# Variants of a minibinder against tRNA(adenine(34)) deaminase

The target was tRNA(adenine(34)) deaminase.

Target sequence: MDKFMKMAINEAKKGIELGHGGPFGSVIVKEGKVVSKGHNHVVVNHDPTHHGEIDAIRKAGKKLKTFDLSGCTLYTTAEPCPMCLGAILWANIDKVYYGCNINDTELIGFRDKRFYEDDWKKYTKLTEVDREACLALFNDYLNQETKTNY

Starting binder sequence: MKGLSKKEQLRYLMAAFVDYVEDTVMDYYDEEAQMMAVNTYDVVNEIAKDPNKYDEVIEKLEEYKDLVEEKLGSEELIEKFEEFMEKLKELYQ

Folding the sequences together gives this model.
Amino acid sequence: MDKFMKMAINEAKKGIELGHGGPFGSVIVKEGKVVSKGHNHVVVNHDPTHHGEIDAIRKAGKKLKTFDLSGCTLYTTAEPCPMCLGAILWANIDKVYYGCNINDTELIGFRDKRFYEDDWKKYTKLTEVDREACLALFNDYLNQETKTNY
Amino acid sequence: MKGLSKKEQLRYLMAAFVDYVEDTVMDYYDEEAQMMAVNTYDVVNEIAKDPNKYDEVIEKLEEYKDLVEEKLGSEELIEKFEEFMEKLKELYQ
Repeated sequence: MDKFMKMAINEAKKGIELGHGGPFGSVIVKEGKVVSKGHNHVVVNHDPTHHGEIDAIRKAGKKLKTFDLSGCTLYTTAEPCPMCLGAILWANIDKVYYGCNINDTELIGFRDKRFYEDDWKKYTKLTEVDREACLALFNDYLNQETKTNY
Repeated sequence: MKGLSKKEQLRYLMAAFVDYVEDTVMDYYDEEAQMMAVNTYDVVNEIAKDPNKYDEVIEKLEEYKDLVEEKLGSEELIEKFEEFMEKLKELYQ
């Protein structure tokens, strides 16, 4: 077993034994060195976004003092859901190794597969309002002398 | 830790200990020590599965402490192993 995957599994085990959330652990590595480890805290923190990947990404950003995780590899116990995949893309993480696939996660009662397959419009509604006011804000930002885009 | 079962107390103690061991040892460039670090959770968890494993687990942790001394020479990490084993003794003796 890969040592970084073993560490991700240890994170998941710790989380479920302490009642933090589901069996989801993650480890972020850069150049063979551990940058961060994280696990699901959805139940304990009452936070539907606090997945293991999110926990690890946030901790990695703090440790490396950057929002850019280029050159990092993520080891995670389960195939990322669409939210966590989006976070991985925003972070510029180069490689992801996952253990259980999306079907394995479904079999233990988690909704990850549904969010890839179902039309999200069945569950929520996006409506455009006040575009002109919000566009004015974007133009103010564009006109700033110093900007950091990501 | 008053009012918690032995198993619950163990879970809190091992979470802190395993985190410390993993976080500390992974900064060293010794593959054998790193493998010891990532195996520590399962070693300690044997007590949670079966309290009768106490002697076996202590023996293994002593082996790990000897490995730390030999490969890393970290006095601080050795002290953490000793502190954790003392807490296990208080809990299971």

Nothing was measured at the bench; all structures and effects on binding were a model's predictions.

## Serine in place of Asn45

The first mutant carried serine in place of Asn45, a residue of the binder's second helix with no lasting target contact. The replacement was predicted to be helpful, and the mutant became the working design. Serine made no lasting contact either, so the interface offered no explanation.

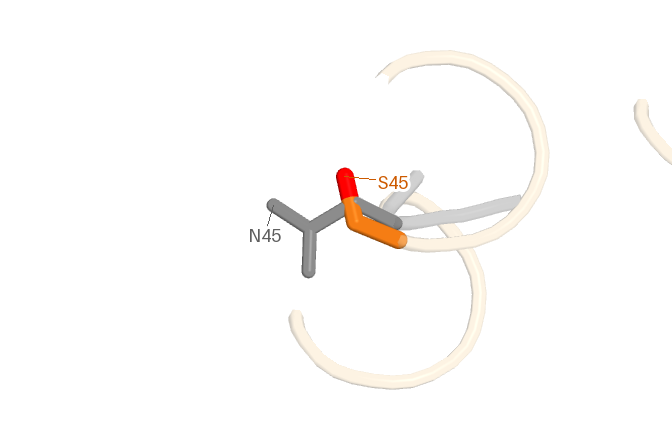
Serine in place of Asn45, with the old side chain gray and the new orange; target residues, blue in close-ups, were too distant to draw. The close-ups each come from a single predicted structure, whose polar contacts are dashed; a bond that most other predictions lack is treated as absent in the text.

## Histidine in place of Tyr41

Histidine went in place of Tyr41, which lay against the target's Asn10, Lys13 and Lys14. This was computed to be neutral and was not kept. His41 traded the Lys14 contact for a hydrogen bond to target Glu17, while binder Arg11 lost its salt bridge to that glutamate. Gains and losses may have cancelled.

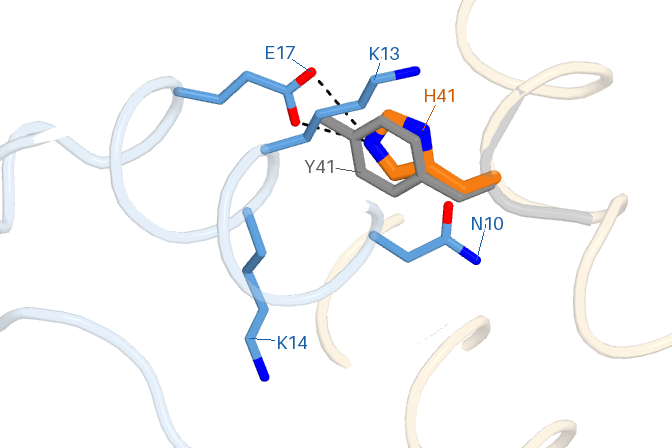
Histidine in place of Tyr41, with target Asn10, Lys13, Lys14 and Glu17.

## Aspartate in place of Tyr29

A binder loop received aspartate in place of Tyr29, which rested on target Lys33. The replacement was computed to be favorable and joined the working design. Asp29 formed a salt bridge with Lys33, and binder Asp27 gained a backbone hydrogen bond to the same residue. A carboxylate probably suited the positively charged lysine better than a ring did.

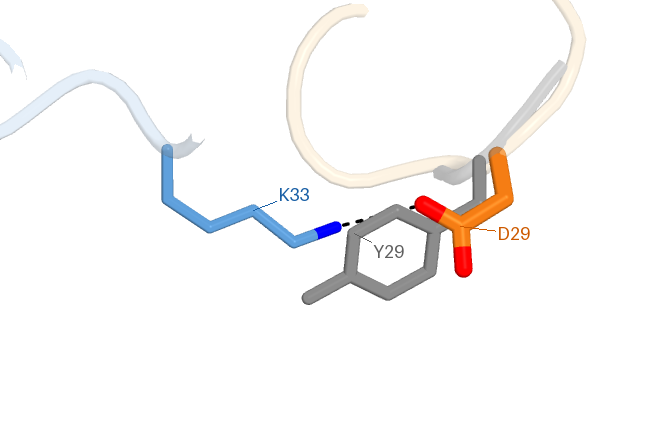
Aspartate in place of Tyr29, with target Lys33.

## Glutamate in place of Asp27, tyrosine in place of Asn39

This mutant combined glutamate in place of Asp27, which had the backbone bond to target Lys33, with tyrosine in place of Asn39, which grazed target Lys6. The pair was predicted to be harmless but no improvement, and was set aside. Tyr39 settled against Lys6, whereas Glu27 only brushed target Lys33 and Lys63, perhaps an even exchange.

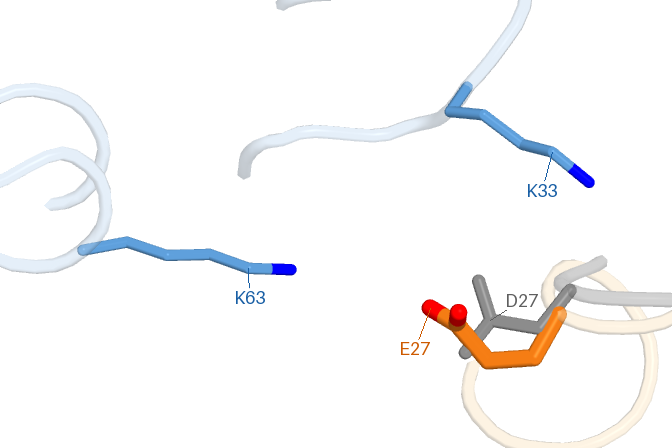
Glutamate in place of Asp27, with target Lys33 and Lys63.

## Tryptophan in place of Asp29

Next came tryptophan in place of Asp29, the salt-bridge partner of target Lys33. It was predicted to be very harmful. The indole lay against target Gly32 and Lys33, but the salt bridge and the backbone bond from binder Asp27 were gone. Packing apparently could not substitute for charge pairing here.

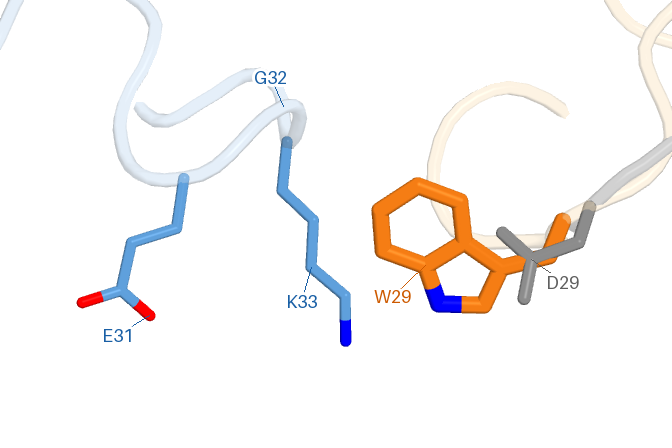
Tryptophan in place of Asp29, with target Glu31, Gly32 and Lys33.

## Glutamate in place of Asp27, histidine in place of Tyr41

Two earlier replacements were combined: glutamate in place of Asp27, bonded to target Lys33, and histidine in place of Tyr41, which touched target Asn10, Lys13 and Lys14. Together they were computed to be favorable, and both entered the working design.

Glu27 kept the backbone bond. His41 touched Asn10 and Lys13 and hydrogen-bonded to target Glu17, which again lost its salt bridge with binder Arg11. Neither replacement had brought a gain in its earlier setting, so neither could take sole credit, and the contacts left the benefit unexplained.

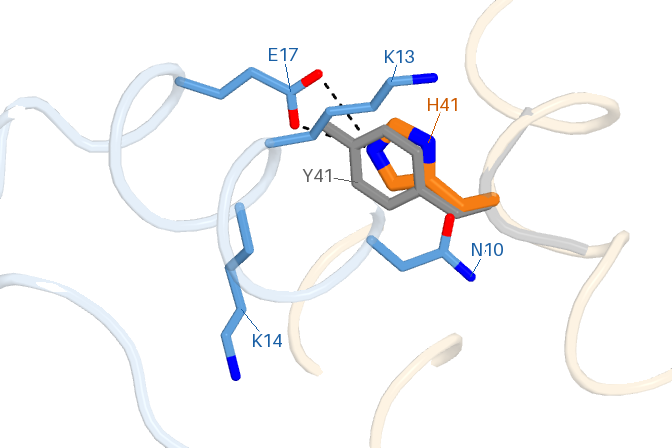
Histidine in place of Tyr41, beside target Asn10, Lys13, Lys14 and Glu17.

## Phenylalanine in place of Glu22

The binder's first helix received phenylalanine in place of Glu22, which lay on target Met7, hydrogen-bonded to Asn10 and formed a salt bridge with Lys37. This was computed to be strongly unfavorable. The binder could no longer be placed reliably on the target, plausibly because a phenyl ring could supply neither polar interaction.

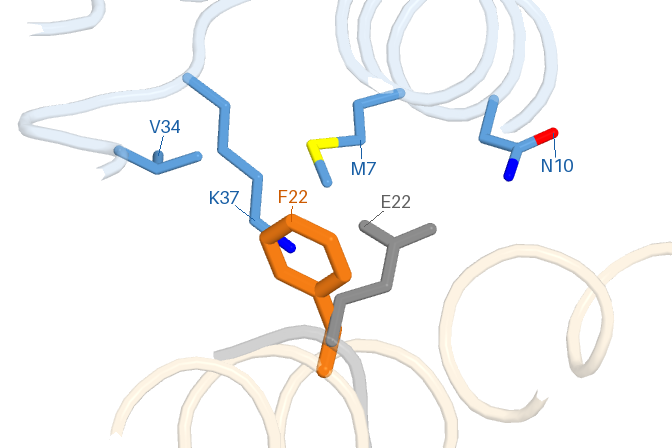
Phenylalanine in place of Glu22, with target Met7, Asn10, Val34 and Lys37.

## Phenylalanine in place of Leu10

Phenylalanine was tried in place of Leu10, a first-helix residue without a persistent target contact. The replacement was predicted to be harmless, with no gain, and leucine stayed. The ring also failed to engage the target, which probably explained the indifference.

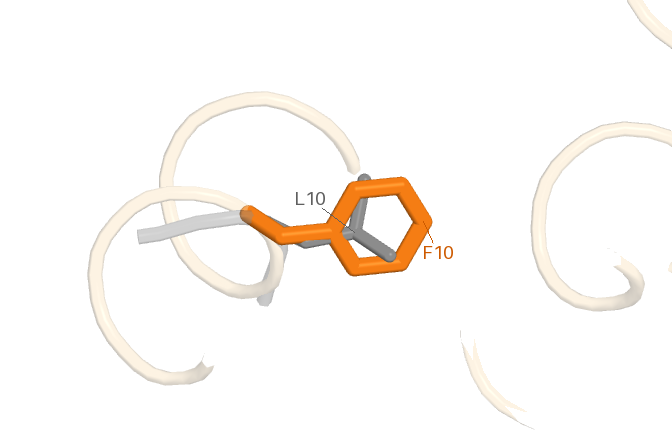
Phenylalanine in place of Leu10, with no target residue near enough to show.

## Lysine in place of Arg11

This mutant had lysine in place of Arg11, which by then simply leaned on target Glu17. The effect was computed to be neutral, leaving the working design unchanged. Lys11 hydrogen-bonded to the backbone of Glu17, so one long, positive side chain seemed to serve about as well as the other.

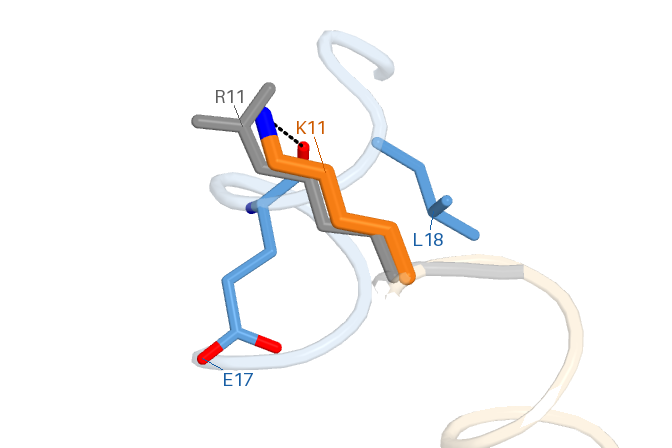
Lysine in place of Arg11, with target Glu17 and Leu18.

## Lysine in place of Glu22, tyrosine in place of Asp29

Lysine in place of Glu22, the partner of target Met7, Asn10 and Lys37, accompanied tyrosine in place of Asp29, the partner of target Lys33. The combination was predicted to be severely harmful. No dependable binding arrangement emerged. Removing both salt bridges and putting a positive charge near Lys37 were likely causes, though their shares could not be separated.

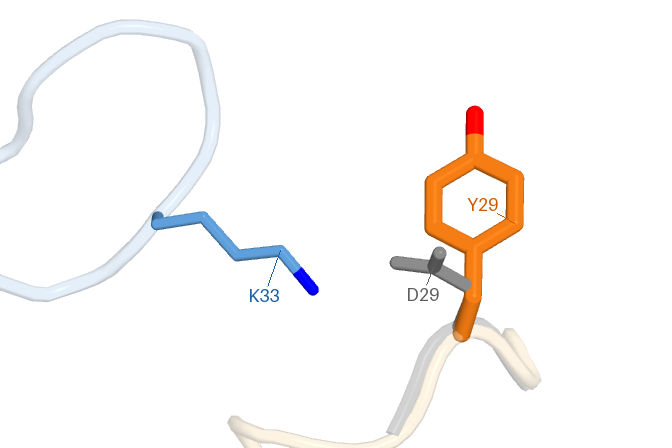
Tyrosine in place of Asp29, with target Lys33 and the mutant overlaid on the earlier design's pose.

## Tryptophan in place of Asp29, alongside Glu27 and His41

Tryptophan in place of Asp29 was repeated in the updated working design, where the aspartate still paired with target Lys33. It was computed to be unfavorable, though less severely than before. Trp29 again rested on target Gly32 and Lys33, and the missing salt bridge remained the probable cost.

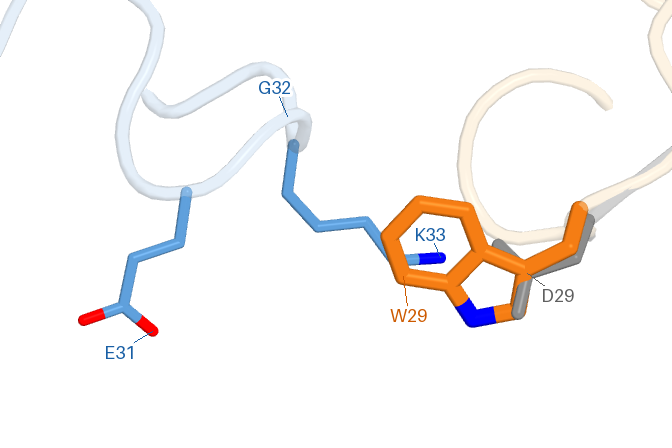
Tryptophan in place of Asp29, beside target Glu31, Gly32 and Lys33.

## Threonine in place of Glu22, methionine in place of Val38

Threonine went in place of Glu22, which contacted target Met7, Asn10 and Lys37, and methionine in place of Val38, which sat on target Lys6 and Met7 and made a backbone hydrogen bond with Asn10. The pair was predicted to be very harmful, and the modelled complex became uncertain. Threonine lacked glutamate's reach and charge, and methionine may have crowded Met7; either could have been responsible.

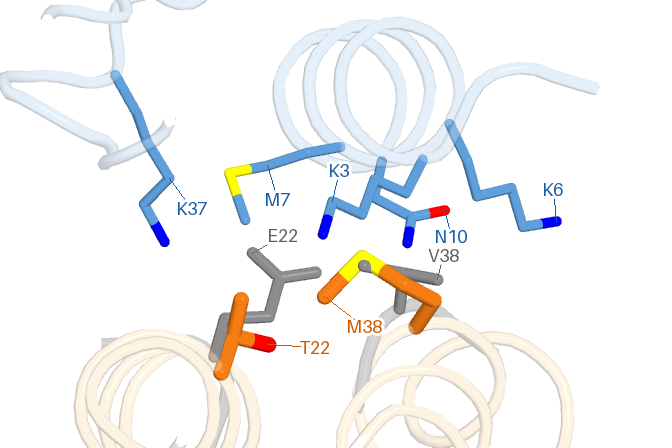
Methionine in place of Val38 and threonine in place of Glu22, with target Lys3, Lys6, Met7, Asn10 and Lys37.

## Tyrosine in place of Arg11, lysine in place of Met14

The first helix took tyrosine in place of Arg11, which leaned on target Glu17, and lysine in place of Met14, which scarcely reached it. This mutant was predicted to be helpful and became the working design.

Tyr11 lay against Glu17, and the binder's new Lys14 formed a salt bridge with it. Binder His41 lost its hydrogen bond to Glu17, and binder Asp19 stopped packing against the target's Lys14, although their salt bridge remained. The new charge pair may have outweighed these losses, but neither replacement was tested alone.

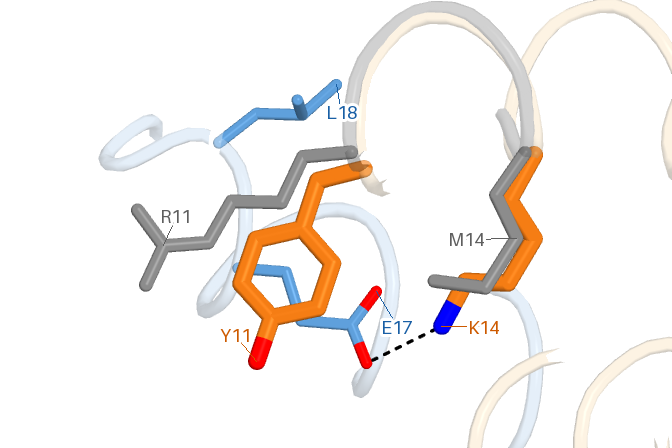
Tyrosine in place of Arg11 and lysine in place of Met14, with target Glu17 and Leu18.

## Asparagine in place of Asp19, isoleucine in place of Glu31

Asparagine went in place of Asp19, which bridged target Lys14 and Lys37 despite the like charge of nearby target Glu11. With it came isoleucine in place of binder Glu31, which paired with target Lys3. The result was computed to be highly unfavorable.

The binder shifted, leaving Asn19 skimming target Lys14 and Leu18, and Ile31 against Lys3. Binder Tyr11, Ala15 and Glu22 lost their former packing, though Tyr11 and Glu22 found other contacts. Losing both acids probably loosened the hold on this lysine-rich surface.

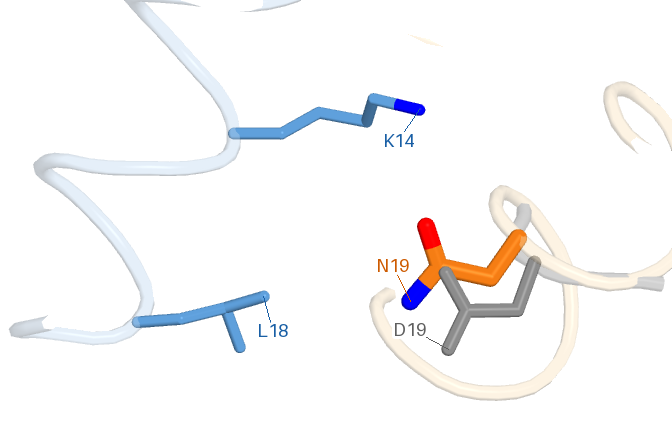
Asparagine in place of Asp19, with target Lys14 and Leu18 and the old binder overlaid on the new pose.

## Tyrosine in place of Asp19

A single replacement put tyrosine in place of Asp19, the acid pairing with target Lys14 and Lys37. It was predicted to be very harmful. Tyr19 touched target Asn10 and Lys14 and hydrogen-bonded to the Asn10 backbone. Binder Met35 and Val38 reached target Lys3, but binder Ala15 and Met26 parted from target Lys14 and Val34, respectively. The new contacts apparently could not repay the lost salt bridges and packing.

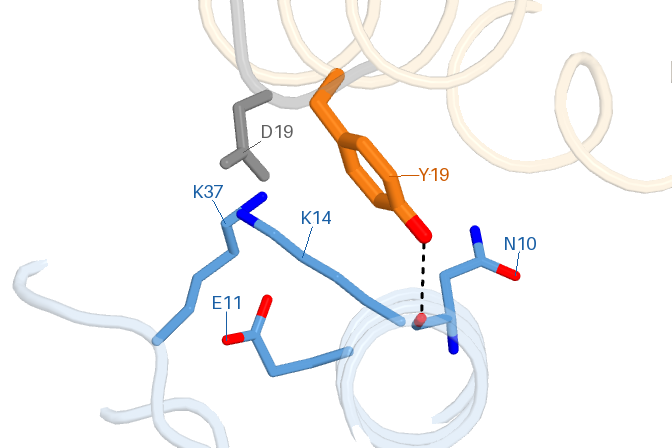
Tyrosine in place of Asp19, with target Asn10, Glu11, Lys14 and Lys37.

## Glutamine in place of Ala15

Glutamine was put in place of Ala15, which nestled against target Lys14. The replacement was computed to be unfavorable. Gln15 only grazed target Lys14 and Leu18. Binder His41 and Glu22 gained contacts with that lysine, but Glu22 also approached the negative target Glu11. A small side chain probably allowed a closer fit.

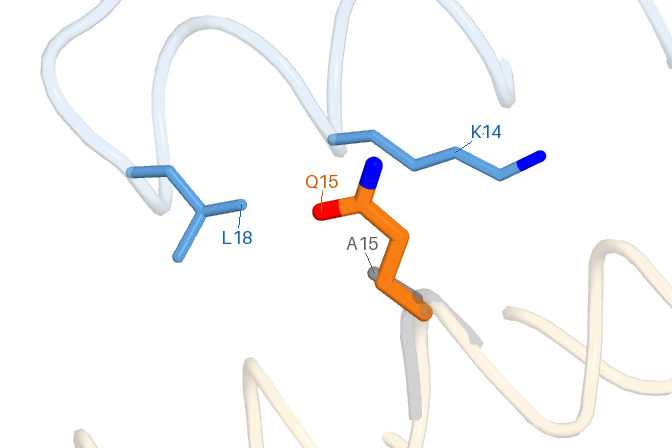
Glutamine in place of Ala15, with target Lys14 and Leu18.

## Valine in place of Met26, asparagine in place of Asp42

This mutant carried valine in place of Met26, which covered target Lys3, Phe4, Met7 and Val34, and asparagine in place of Asp42, which formed salt bridges with target Lys6 and Lys13. Together they were predicted to be severely harmful, and no trustworthy complex was obtained. Valine's shorter reach, the missing charge, or both may have been the cause.

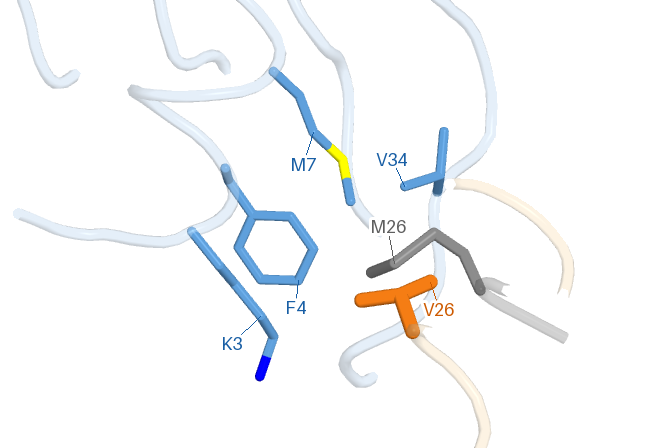
Valine in place of Met26, with target Lys3, Phe4, Met7 and Val34.

## Tryptophan in place of Asp19

Tryptophan was tried in place of Asp19, the partner of target Lys14 and Lys37. It was computed to be strongly unfavorable. Trp19 lay on target Asn10 and Lys14, while binder Ala15 lost that lysine and binder Met26 lost target Phe4 and Val34. New contacts from binder Met35 and His41 did not compensate. As with tyrosine, lost charge and added bulk were the likely problems.

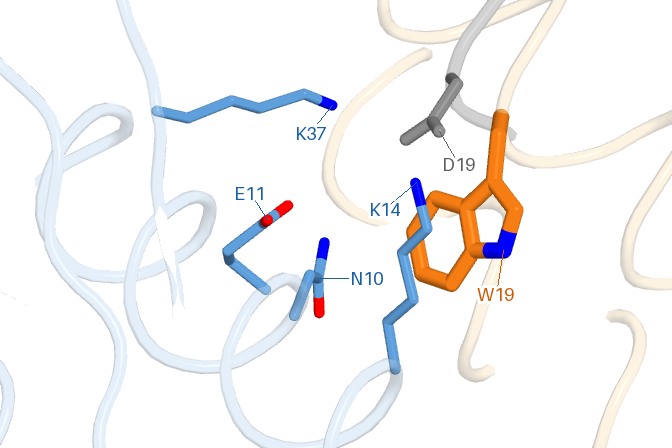
Tryptophan in place of Asp19, with target Asn10, Glu11, Lys14 and Lys37.

## The best design and what the predictions favored

The best design carried Tyr11, Lys14, Glu27, Asp29, His41 and Ser45, and was computed to be far more favorable than the start.

Final sequence: MKGLSKKEQLYYLKAAFVDYVEDTVMEYDDEEAQMMAVNTHDVVSEIAKDPNKYDEVIEKLEEYKDLVEEKLGSEELIEKFEEFMEKLKELYQ

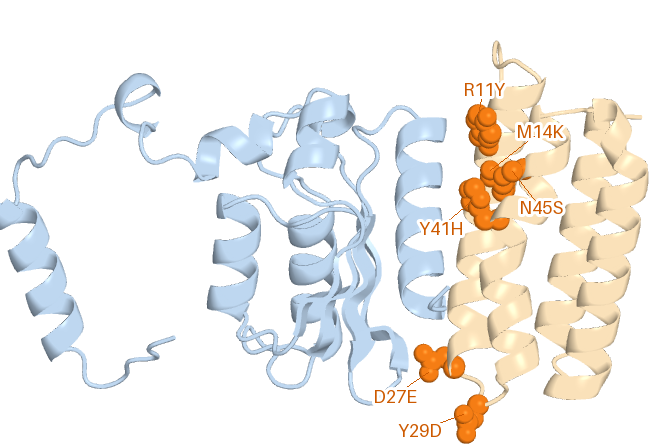
The whole final complex, with the target pale blue, the binder pale orange and side chains differing from the start as orange spheres.

The predictions favored acidic binder side chains facing the target's lysines: Asp19 with Lys14 and Lys37, Glu22 and Asp23 with Lys37, Glu31 with Lys3, and Asp42 with Lys6 and Lys13. Among these, the evidence was clearest for Asp19 and Glu22, each replaced singly. In the loop near target Lys33, Asp29 outperformed aromatic residues, although its salt bridge was not among the final model's main contacts.

Packing in the favored design came from a long, flexible Met26 over target Phe4, Met7 and Val34, a compact Val38 on Lys6 and Met7, a small Ala15 on Lys14, and the His41 ring on Asn10 and Lys13. At the acidic target Glu17, the predictions preferred binder Tyr11 and Lys14 as a pair. They argued against aromatic rings at binder positions 19, 22 and 29, against a larger side chain such as glutamine at 15, and against giving up salt bridges to the target's lysines for extra packing.